Biochemist: The target is a DUF1905 domain-containing protein from Microbacterium: MADPRLEVYRRDQVYPVRMIIEFDGDVFRWDAREDSAWFFTAVPPELSEEIREIPRPYRGFGSVRVRAQIGGSEWSTSIFPGSSGSYVLPLKKKVRDAESLVEGGPVSVRLEVLDG

The starting antibody Fv, numbered sequentially along each chain, is: VH: QVQLTESGPGLVAPSQSLSITCTVSGFSLSRSLVHWVRQPPGKGLEWLVVIWADDDTNYNSALKSRLSISKDNSKSQVFLKMNSLQTDDTAMYYCARMDYDNYWGQGTTLTVSS VL: DIELTQSPATLSVTPGDSVSLSCRASQSLGLYFHWYQQKSHESPRLLIKYVLFRESGIPSRFSGSGSGTDFTLSINSVETEDFGMYFCQQIKDGKVTFGGGTKLEIK

Folding the sequences together gives this model.
């Protein structure tokens, strides 16, 4: 019926850009040191490049706000530029417990980019 | 190459006003931000202000009444003004792009002395 | 405003020693926290961004850790070029605070 890309283009309007990505990753602890409290999953390099190419207007700092979903958990957070150029999604304890995420285990992630 | 270069008056009398310019190259002020940071001799770093790409600003609360920031995108220049200078405003003044990538100017020294 | 307290103020070491520099925040920062190095007569240089991530070109002997309000910069086997000042920085909520600094000096 309706093409979702239809009829939003006028010179003074931007078609709503809704970047939603889905990927499978692994749960990892940062740097494997015993004193680290941080757990992450990495956004695949190709998807990270696509997110990096979104024109970000002005705020700087490099992080990107997202709406994240893993299983039944959905929350707002940020993804951060890691050392390798891929974004990483922090996995807080409440989410890890609710979704039975363990170090080295798999995770399926849906992200909606909010800053783009 | 991203570069930031500060220029200012060097020596200013107390109670006068300061105007310092940051000239940037290698990026557009319409798409990025600039911070000002100062460092008194032998002391630590004190953040002053940021101006974002959309001209929004945020100021150090303790200094807000004496500071203003503006920019001219077409000249690639950011301007810092500070009123009511005192001797303890003597410092190295830096402009910096503290974004995904991090770049600092070499700084310009301001001495406030009678 | 968020305050950052660095300790110790001065750390005297011999090259080859391993050291830890501490920074404590007055409120939780998440990952919005960085470490800088400043050598004499130079501009600050970003070392570690977002608590954990080494900036490009920074040697692997530098590492960051911490969470909440307590953050650590570790230098494994200090080299002579590492002596200088180290500053922590918070960037939460669009404002910036630096810690007072730790001087790393040769013993």
């Amino acid at each position: 019926m309706a093409d979702p890309r239809l009829e939003v283009y006028r010179r003074d309007q931007v078609y709503p850009v809704r970047m939603i990505i889905e990927f499978d990753g692994d749960v990892f602890r940062w740097d494997a040191r015993e004193d680290s409290a941080w757990f992450f999953t990495a956004v695949p390099p190709e998807l990270s490049e696509e997110i990096r190419e979104i024109p970000r207007p002005y705020r700087g700092f490099g992080s990107v706000r997202v709406r994240a979903q893993i299983g039944g958990s959905e929350w707002s957070t940020s993804i951060f530029p890691g050392s390798s150029g891929s974004y990483v999604l922090p996995l807080k304890k409440k989410v890890r417990d609710a979704e039975s995420l363990v170090e080295g285990g798999p995770v399926s992630v849906r992200l909606e980019v909010l800053d783009g | 190459q991203v570069q930031l270069t500060e220029s200012g008056p060097g020596l200013v009398a107390p109670s006068q006003s300061l105007s310092i310019t940051c000239t940037v190259s290698g990026f557009s002020l319409s798409r990025s931000l600039v911070h000002w940071v100062r460092q008194p001799p032998g002391k630590g770093l004190e953040w002053l202000v940021v101006i974002w790409a959309d001209d929004d600003t945020n100021y150090n609360s303790a200094l807000k009444s004496r500071l203003s920031i503006s920019k001219d995108n077409s000249k690639s220049q950011v301007f810092l003004k500070m009123n009511s200078l005192q001797t303890d405003d003597t410092a190295m003044y830096y402009c910096a792009r503290m974004d995904y990538d991090n770049y600092w100017g070499q700084g310009t020294t301001l001495t406030v002395s009678s | 405003d968020i305050e950052l307290t660095q300790s110790p103020a001065t750390l005297s070491v011999t090259p080859g020693d391993s050291v830890s520099l501490s920074c404590r925040a007055s409120q939780s920062l998440g990952l919005y926290f960085h470490w800088y190095q400043q050598k004499s007569h130079e501009s600050p240089r970003l070392l570690i961004k977002y608590v954990l991530f080494r900036e490009s070109g920074i040697p692997s002997r530098f590492s960051g850790s911490g969470s909440g309000t307590d953050f650590t910069l570790s230098i494994n086997s200090v080299e002579t070029e590492d002596f200088g000042m180290y500053f922590c920085q918070q960037i939460k909520d669009g404002k910036v605070t630096f810690g007072g600094g730790t001087k790393l000096e040769i013993k």

Structural biologist: All structures and binding changes here are computed predictions, not measurements.

Biochemist: Heavy Ser32 has no steady contact, while heavy Asp99 grazes target Gly60, Phe61 and Gly62. Give me a call on p.Ser32Gln with p.Asp99Ala: keep, cut, or indifferent?

Structural biologist: Keep; predicted binding improves, making this the running best. Gln32 meets target Tyr58, and Ala99 removes a charge beside an uncharged stretch. Either could help.

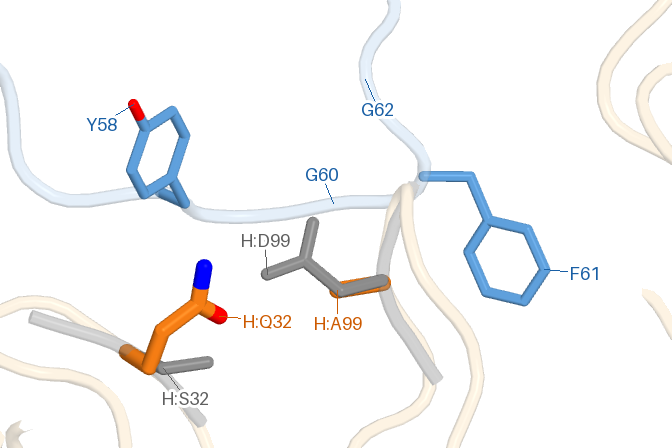
Heavy p.Ser32Gln and p.Asp99Ala near target Tyr58 and Phe61, with old side chains gray, new ones orange and target residues blue. Dashes in these pictures mark polar contacts in a single prediction; a bond that most other predictions lack is treated as absent in the text.

Biochemist: Heavy Leu33 touches target Arg59; light Phe53 nestles against target Trp30, Phe40, Gly82 and Val88. Does p.Leu33Lys with p.Phe53Ile bring stronger binding than the running best?

Structural biologist: No, predicted binding weakens sharply, with no reliable placement. Lysine may repel Arg59, or isoleucine may underfill the ring's space.

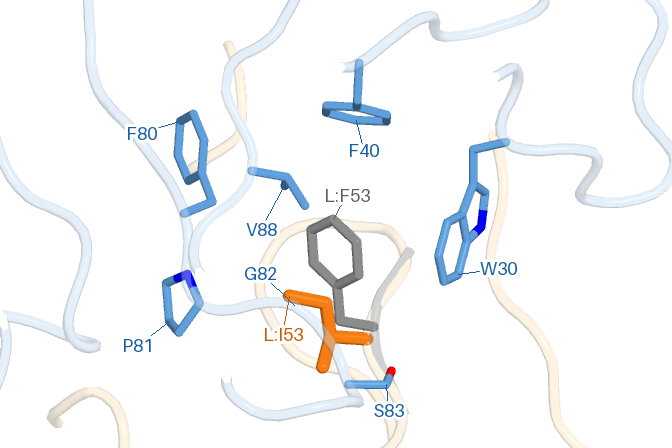
Light p.Phe53Ile, overlaid on the earlier pose, near target Trp30, Phe40 and Val88.

Biochemist: Light Leu31 sits against target Trp38, Phe40 and Phe80. I'm tempted to drop p.Leu31Ser. Would I miss a better binder?

Structural biologist: No, drop it; predicted binding collapses and the docking becomes uncertain. Small, polar serine probably cannot fill that aromatic hollow.

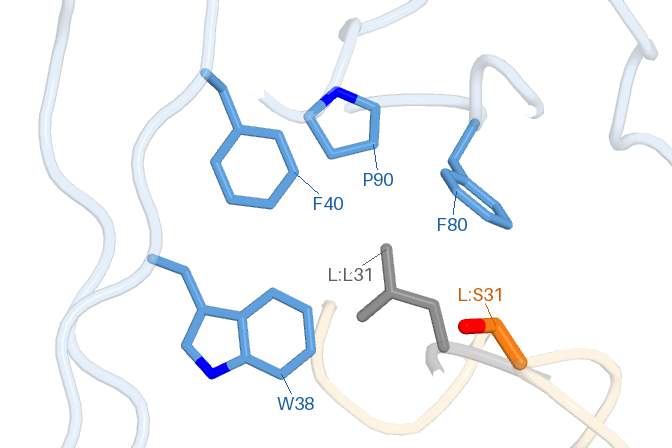
Light p.Leu31Ser near target Trp38, Phe40 and Phe80.

Biochemist: Heavy Met98 touches target Phe61; heavy Tyr100 contacts target Gly60 through Gly62 and Pro81. Light Leu52, like Phe53, meets target Trp30 and Phe40, plus Trp38. Would heavy p.Met98Tyr and p.Tyr100Leu with light p.Leu52Ile and p.Phe53Ser be an upgrade?

Structural biologist: No, a large predicted downgrade, without a trustworthy complex. Both hydrophobic patches change together, so no single substitution takes the blame.

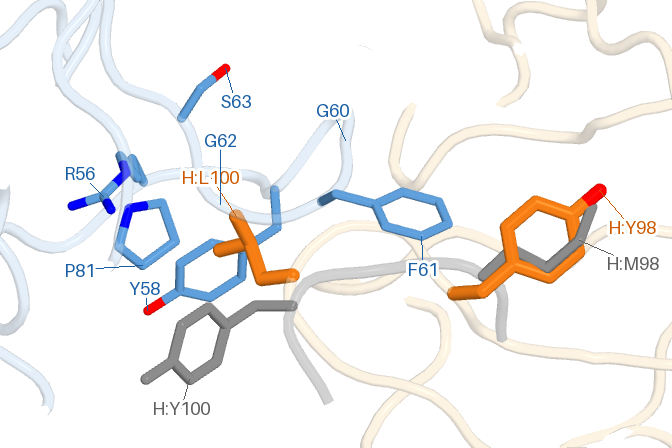
Heavy p.Met98Tyr and p.Tyr100Leu, overlaid on the earlier pose, near target Phe61 and Pro81.

Biochemist: Heavy Trp52 rests on target Arg59. Report the expected outcome of heavy p.Trp52Tyr with light p.Phe53Met, the ring beside target Trp30 and Phe40.

Structural biologist: Binding is likely much impaired, and no convincing arrangement emerges. A smaller ring against arginine or a flexible chain replacing phenylalanine could each cost packing.

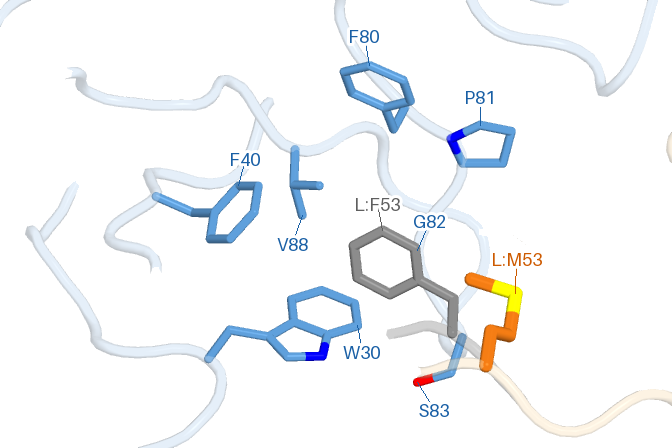
Light p.Phe53Met near target Trp30, Phe40 and Val88.

Biochemist: Light Leu52 spans target Trp30, Trp38 and Phe40. Your call on p.Leu52Val?

Structural biologist: Cut; predicted binding worsens. Valine keeps Trp30 and gains a backbone hydrogen bond to it, but loses the other two rings. It seems too short.

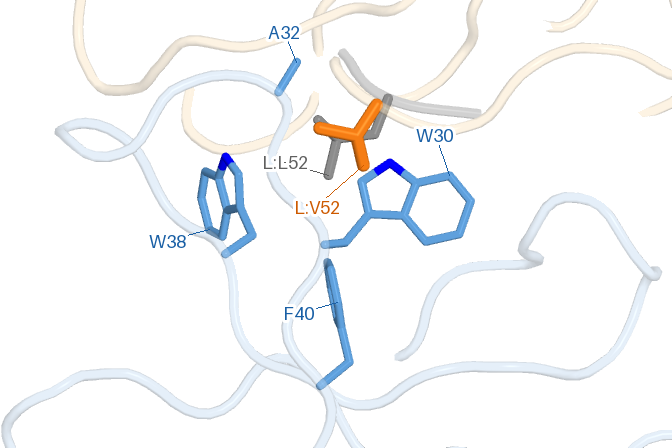
Light p.Leu52Val near target Trp30, Trp38 and Phe40.

Biochemist: Light Tyr50 lies against target Phe61, Ser63, Phe80 and Pro81, hydrogen-bonding to Gly62 and Ser63. Does p.Tyr50Lys strengthen binding?

Structural biologist: No, predicted binding falls steeply, leaving the pose unresolved. Lysine probably sacrifices flat packing and buries an unpartnered charge.

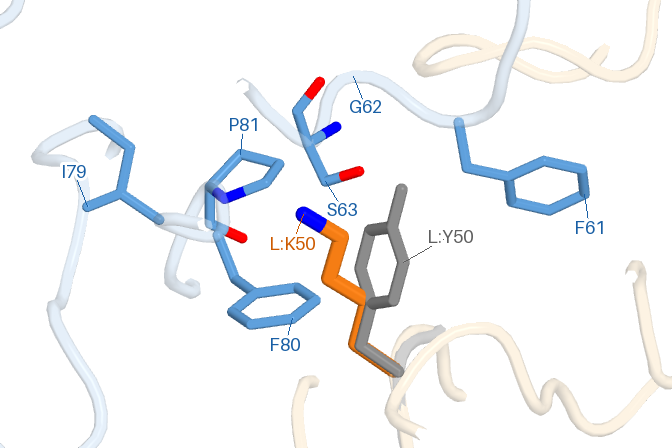
Light p.Tyr50Lys, overlaid on the earlier pose, near target Phe61, Ser63 and Phe80.

Biochemist: Back to light Leu31, among target Trp38, Phe40 and Phe80. Would skipping p.Leu31Tyr mean missing a better binder?

Structural biologist: No, skip it; expected binding declines severely, with no dependable docking. Since serine also fares badly, this hollow appears to need a medium-sized hydrophobe.

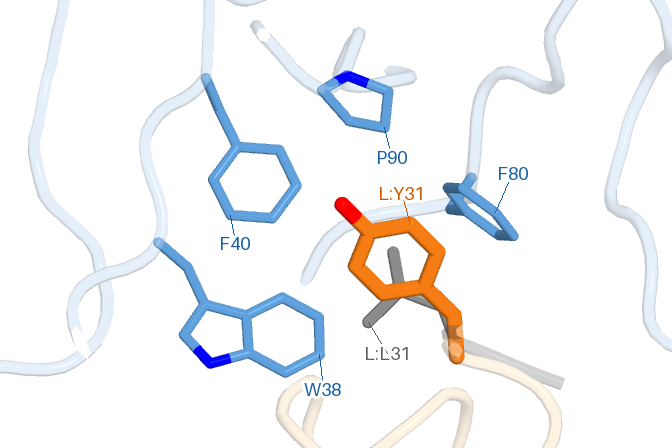
Light p.Leu31Tyr near target Trp38, Phe40 and Phe80.

Biochemist: Light His34 touches target Phe61, and light Tyr50 bonds to the same loop. Suppose someone swaps in p.His34Trp and p.Tyr50Phe. An upgrade?

Structural biologist: More of a wash, as modelled, so the running best stands. Trp34 only brushes Phe61. Phe50 loses the hydrogen bonds but still covers target Gly62, Ser63, Phe80 and Pro81. The ring may matter more than the hydroxyl, though the paired change could be compensating.

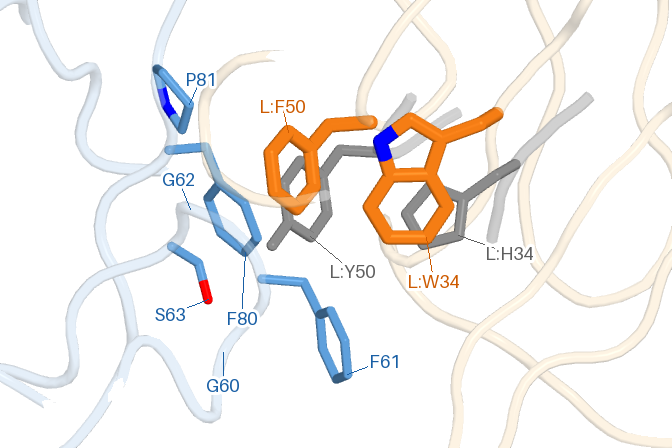
Light p.His34Trp and p.Tyr50Phe near target Phe61, Ser63 and Phe80.

Biochemist: Light Phe53 contacts target Trp30, Phe40, Gly82 and Val88. What is expected of p.Phe53Lys alone?

Structural biologist: Binding is likely far poorer, with no credible complex. This isolates the position and suggests the nonpolar patch favors a ring over a flexible, charged chain.

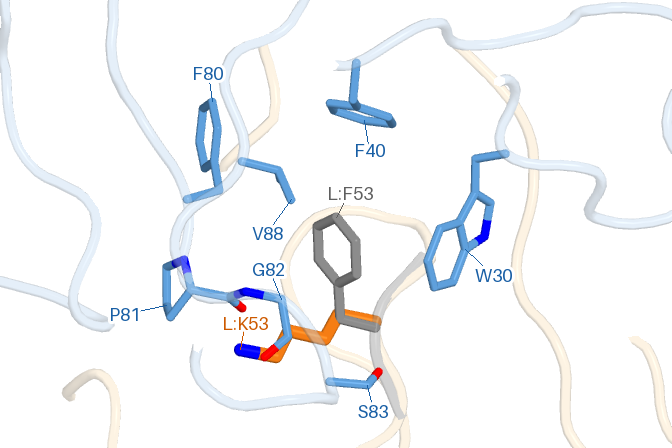
Light p.Phe53Lys, overlaid on the earlier pose, near target Trp30, Phe40 and Val88.

Biochemist: Heavy Asp56 forms a salt bridge with target Arg59, light Gly30 skims target Trp38, and heavy Leu29 and light Gly94 lack stable contacts. Keep or cut heavy p.Leu29Arg and p.Asp56Gly with light p.Gly30Leu and p.Gly94Tyr?

Structural biologist: Keep; predicted binding improves, and all four enter the running best. Leu30 reaches target Trp38 and Phe80, and Tyr94 reaches target Arg59 and Gly60. Arg29 stays out of contact. Added packing may outweigh the lost salt bridge, but credit cannot be divided.

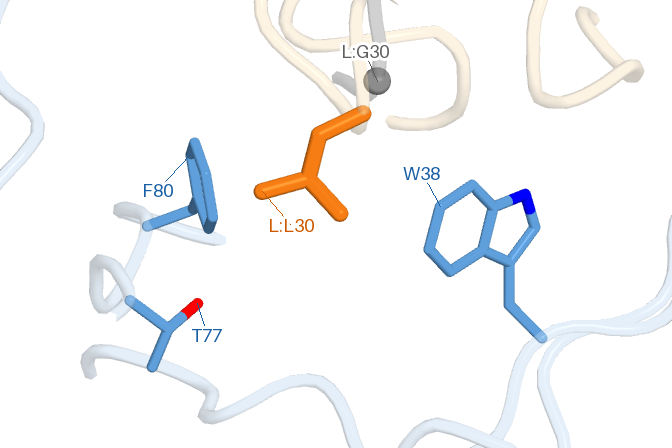
Light p.Gly30Leu near target Trp38 and Phe80.

Biochemist: Light Leu30 now leans on target Trp38 and Phe80. Does p.Leu30Glu bring stronger binding?

Structural biologist: Yes, stronger binding is predicted, giving a new running best. Glutamate trades that packing for a salt bridge with target Lys92, suggesting this edge rewards complementary charge. Heavy Ala53 also gains a backbone hydrogen bond with target Pro57.

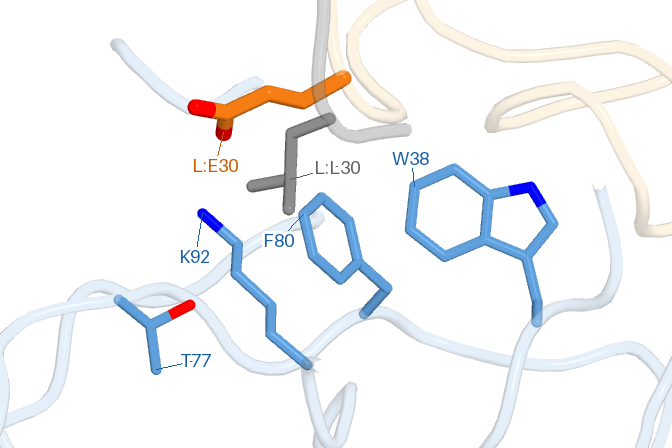
Light p.Leu30Glu near target Trp38, Phe80 and Lys92.

Biochemist: Heavy Met98 touches target Phe61; light Tyr50 bonds to the backbone of target Gly60, Gly62 and Ser63. Would dropping p.Met98Ser with p.Tyr50Pro forfeit a better binder?

Structural biologist: No, drop it; predicted binding declines greatly and the antibody shifts. Ser98 merely grazes target Phe61 and Gly62, and Pro50 retains only target Phe80. Both probably leave that loop unsupported.

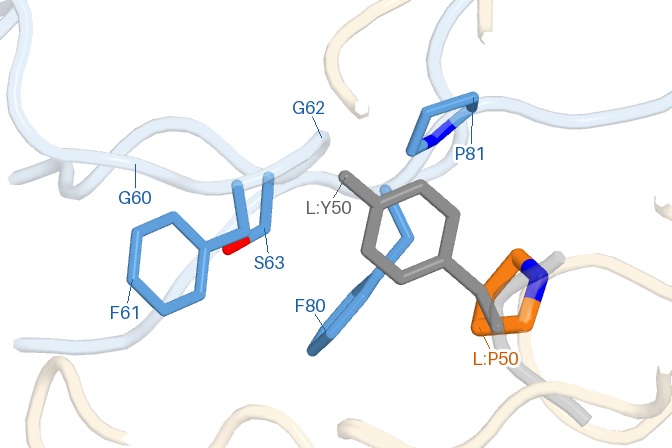
Light p.Tyr50Pro near target Gly62, Ser63 and Phe80.

Biochemist: Heavy Arg31 has no lasting contact; light Leu31, Leu52 and Phe53 surround target Phe40. Would heavy p.Arg31Leu with light p.Leu31Tyr, p.Leu52Ala and p.Phe53Trp be an upgrade?

Structural biologist: No, a major predicted downgrade, with the binding mode undetermined. Tyr31 is already damaging alone, and Ala52 is shorter even than valine, so Trp53 cannot be judged separately.

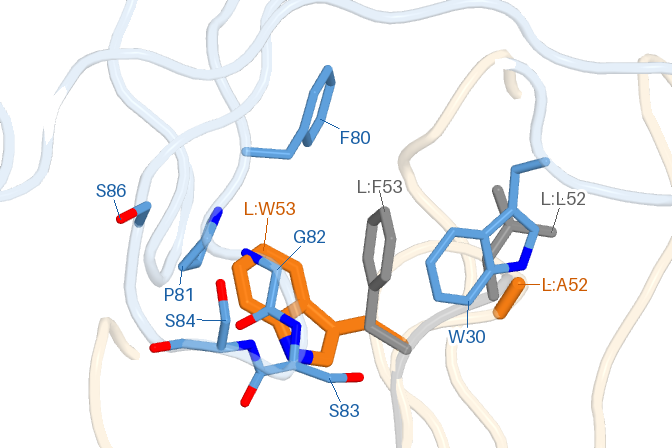
Light p.Leu52Ala and p.Phe53Trp, overlaid on the earlier pose, near target Trp30 and Gly82.

Biochemist: Heavy Arg29 makes no steady contact, heavy Asp54 pairs with target Arg59, heavy Ala99 meets target Tyr58 and Gly62, and light Ile91 touches target Phe61. Report on heavy p.Arg29Tyr, p.Asp54Ile and p.Ala99Leu with light p.Ile91Leu.

Structural biologist: Binding is likely badly impaired, and the placement is unreliable. Losing the salt bridge or crowding the loop could explain it; neither is isolated.

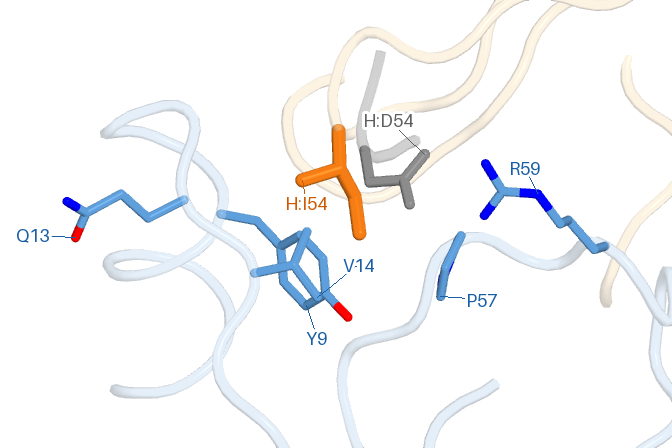
Heavy p.Asp54Ile, overlaid on the earlier pose, near target Pro57 and Arg59.

Biochemist: Which design comes out best overall?

Structural biologist: The one completed by light p.Leu30Glu, predicted to bind far better than the start, with a confidently modelled interface. It carries heavy p.Leu29Arg, p.Ser32Gln, p.Asp56Gly and p.Asp99Ala, and light p.Gly30Glu and p.Gly94Tyr: VH: QVQLTESGPGLVAPSQSLSITCTVSGFSRSRQLVHWVRQPPGKGLEWLVVIWADDGTNYNSALKSRLSISKDNSKSQVFLKMNSLQTDDTAMYYCARMAYDNYWGQGTTLTVSS VL: DIELTQSPATLSVTPGDSVSLSCRASQSLELYFHWYQQKSHESPRLLIKYVLFRESGIPSRFSGSGSGTDFTLSINSVETEDFGMYFCQQIKDYKVTFGGGTKLEIK

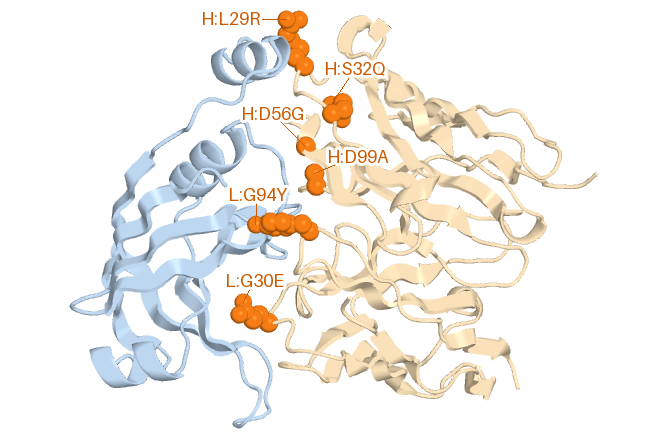
The final complex, target pale blue and binder pale orange, with side chains differing from the start as orange spheres.

Biochemist: What does this target want from a binder?

Structural biologist: The predictions favor light Leu31, Leu52 and Phe53 fitted against the target's aromatic patch of Trp30, Trp38, Phe40 and Phe80. They favor a ring at light 50 beside target Ser63 and Pro81, and an acid at light 30 for target Lys92. Heavy Trp52, Asp54, Met98 and Ala99, with light Ile91 and Tyr94, hold the target loop from Pro57 to Gly62, though none is tested alone. The predictions argue against resizing light Leu31, shortening light Leu52, or putting lysine at light 50 or 53.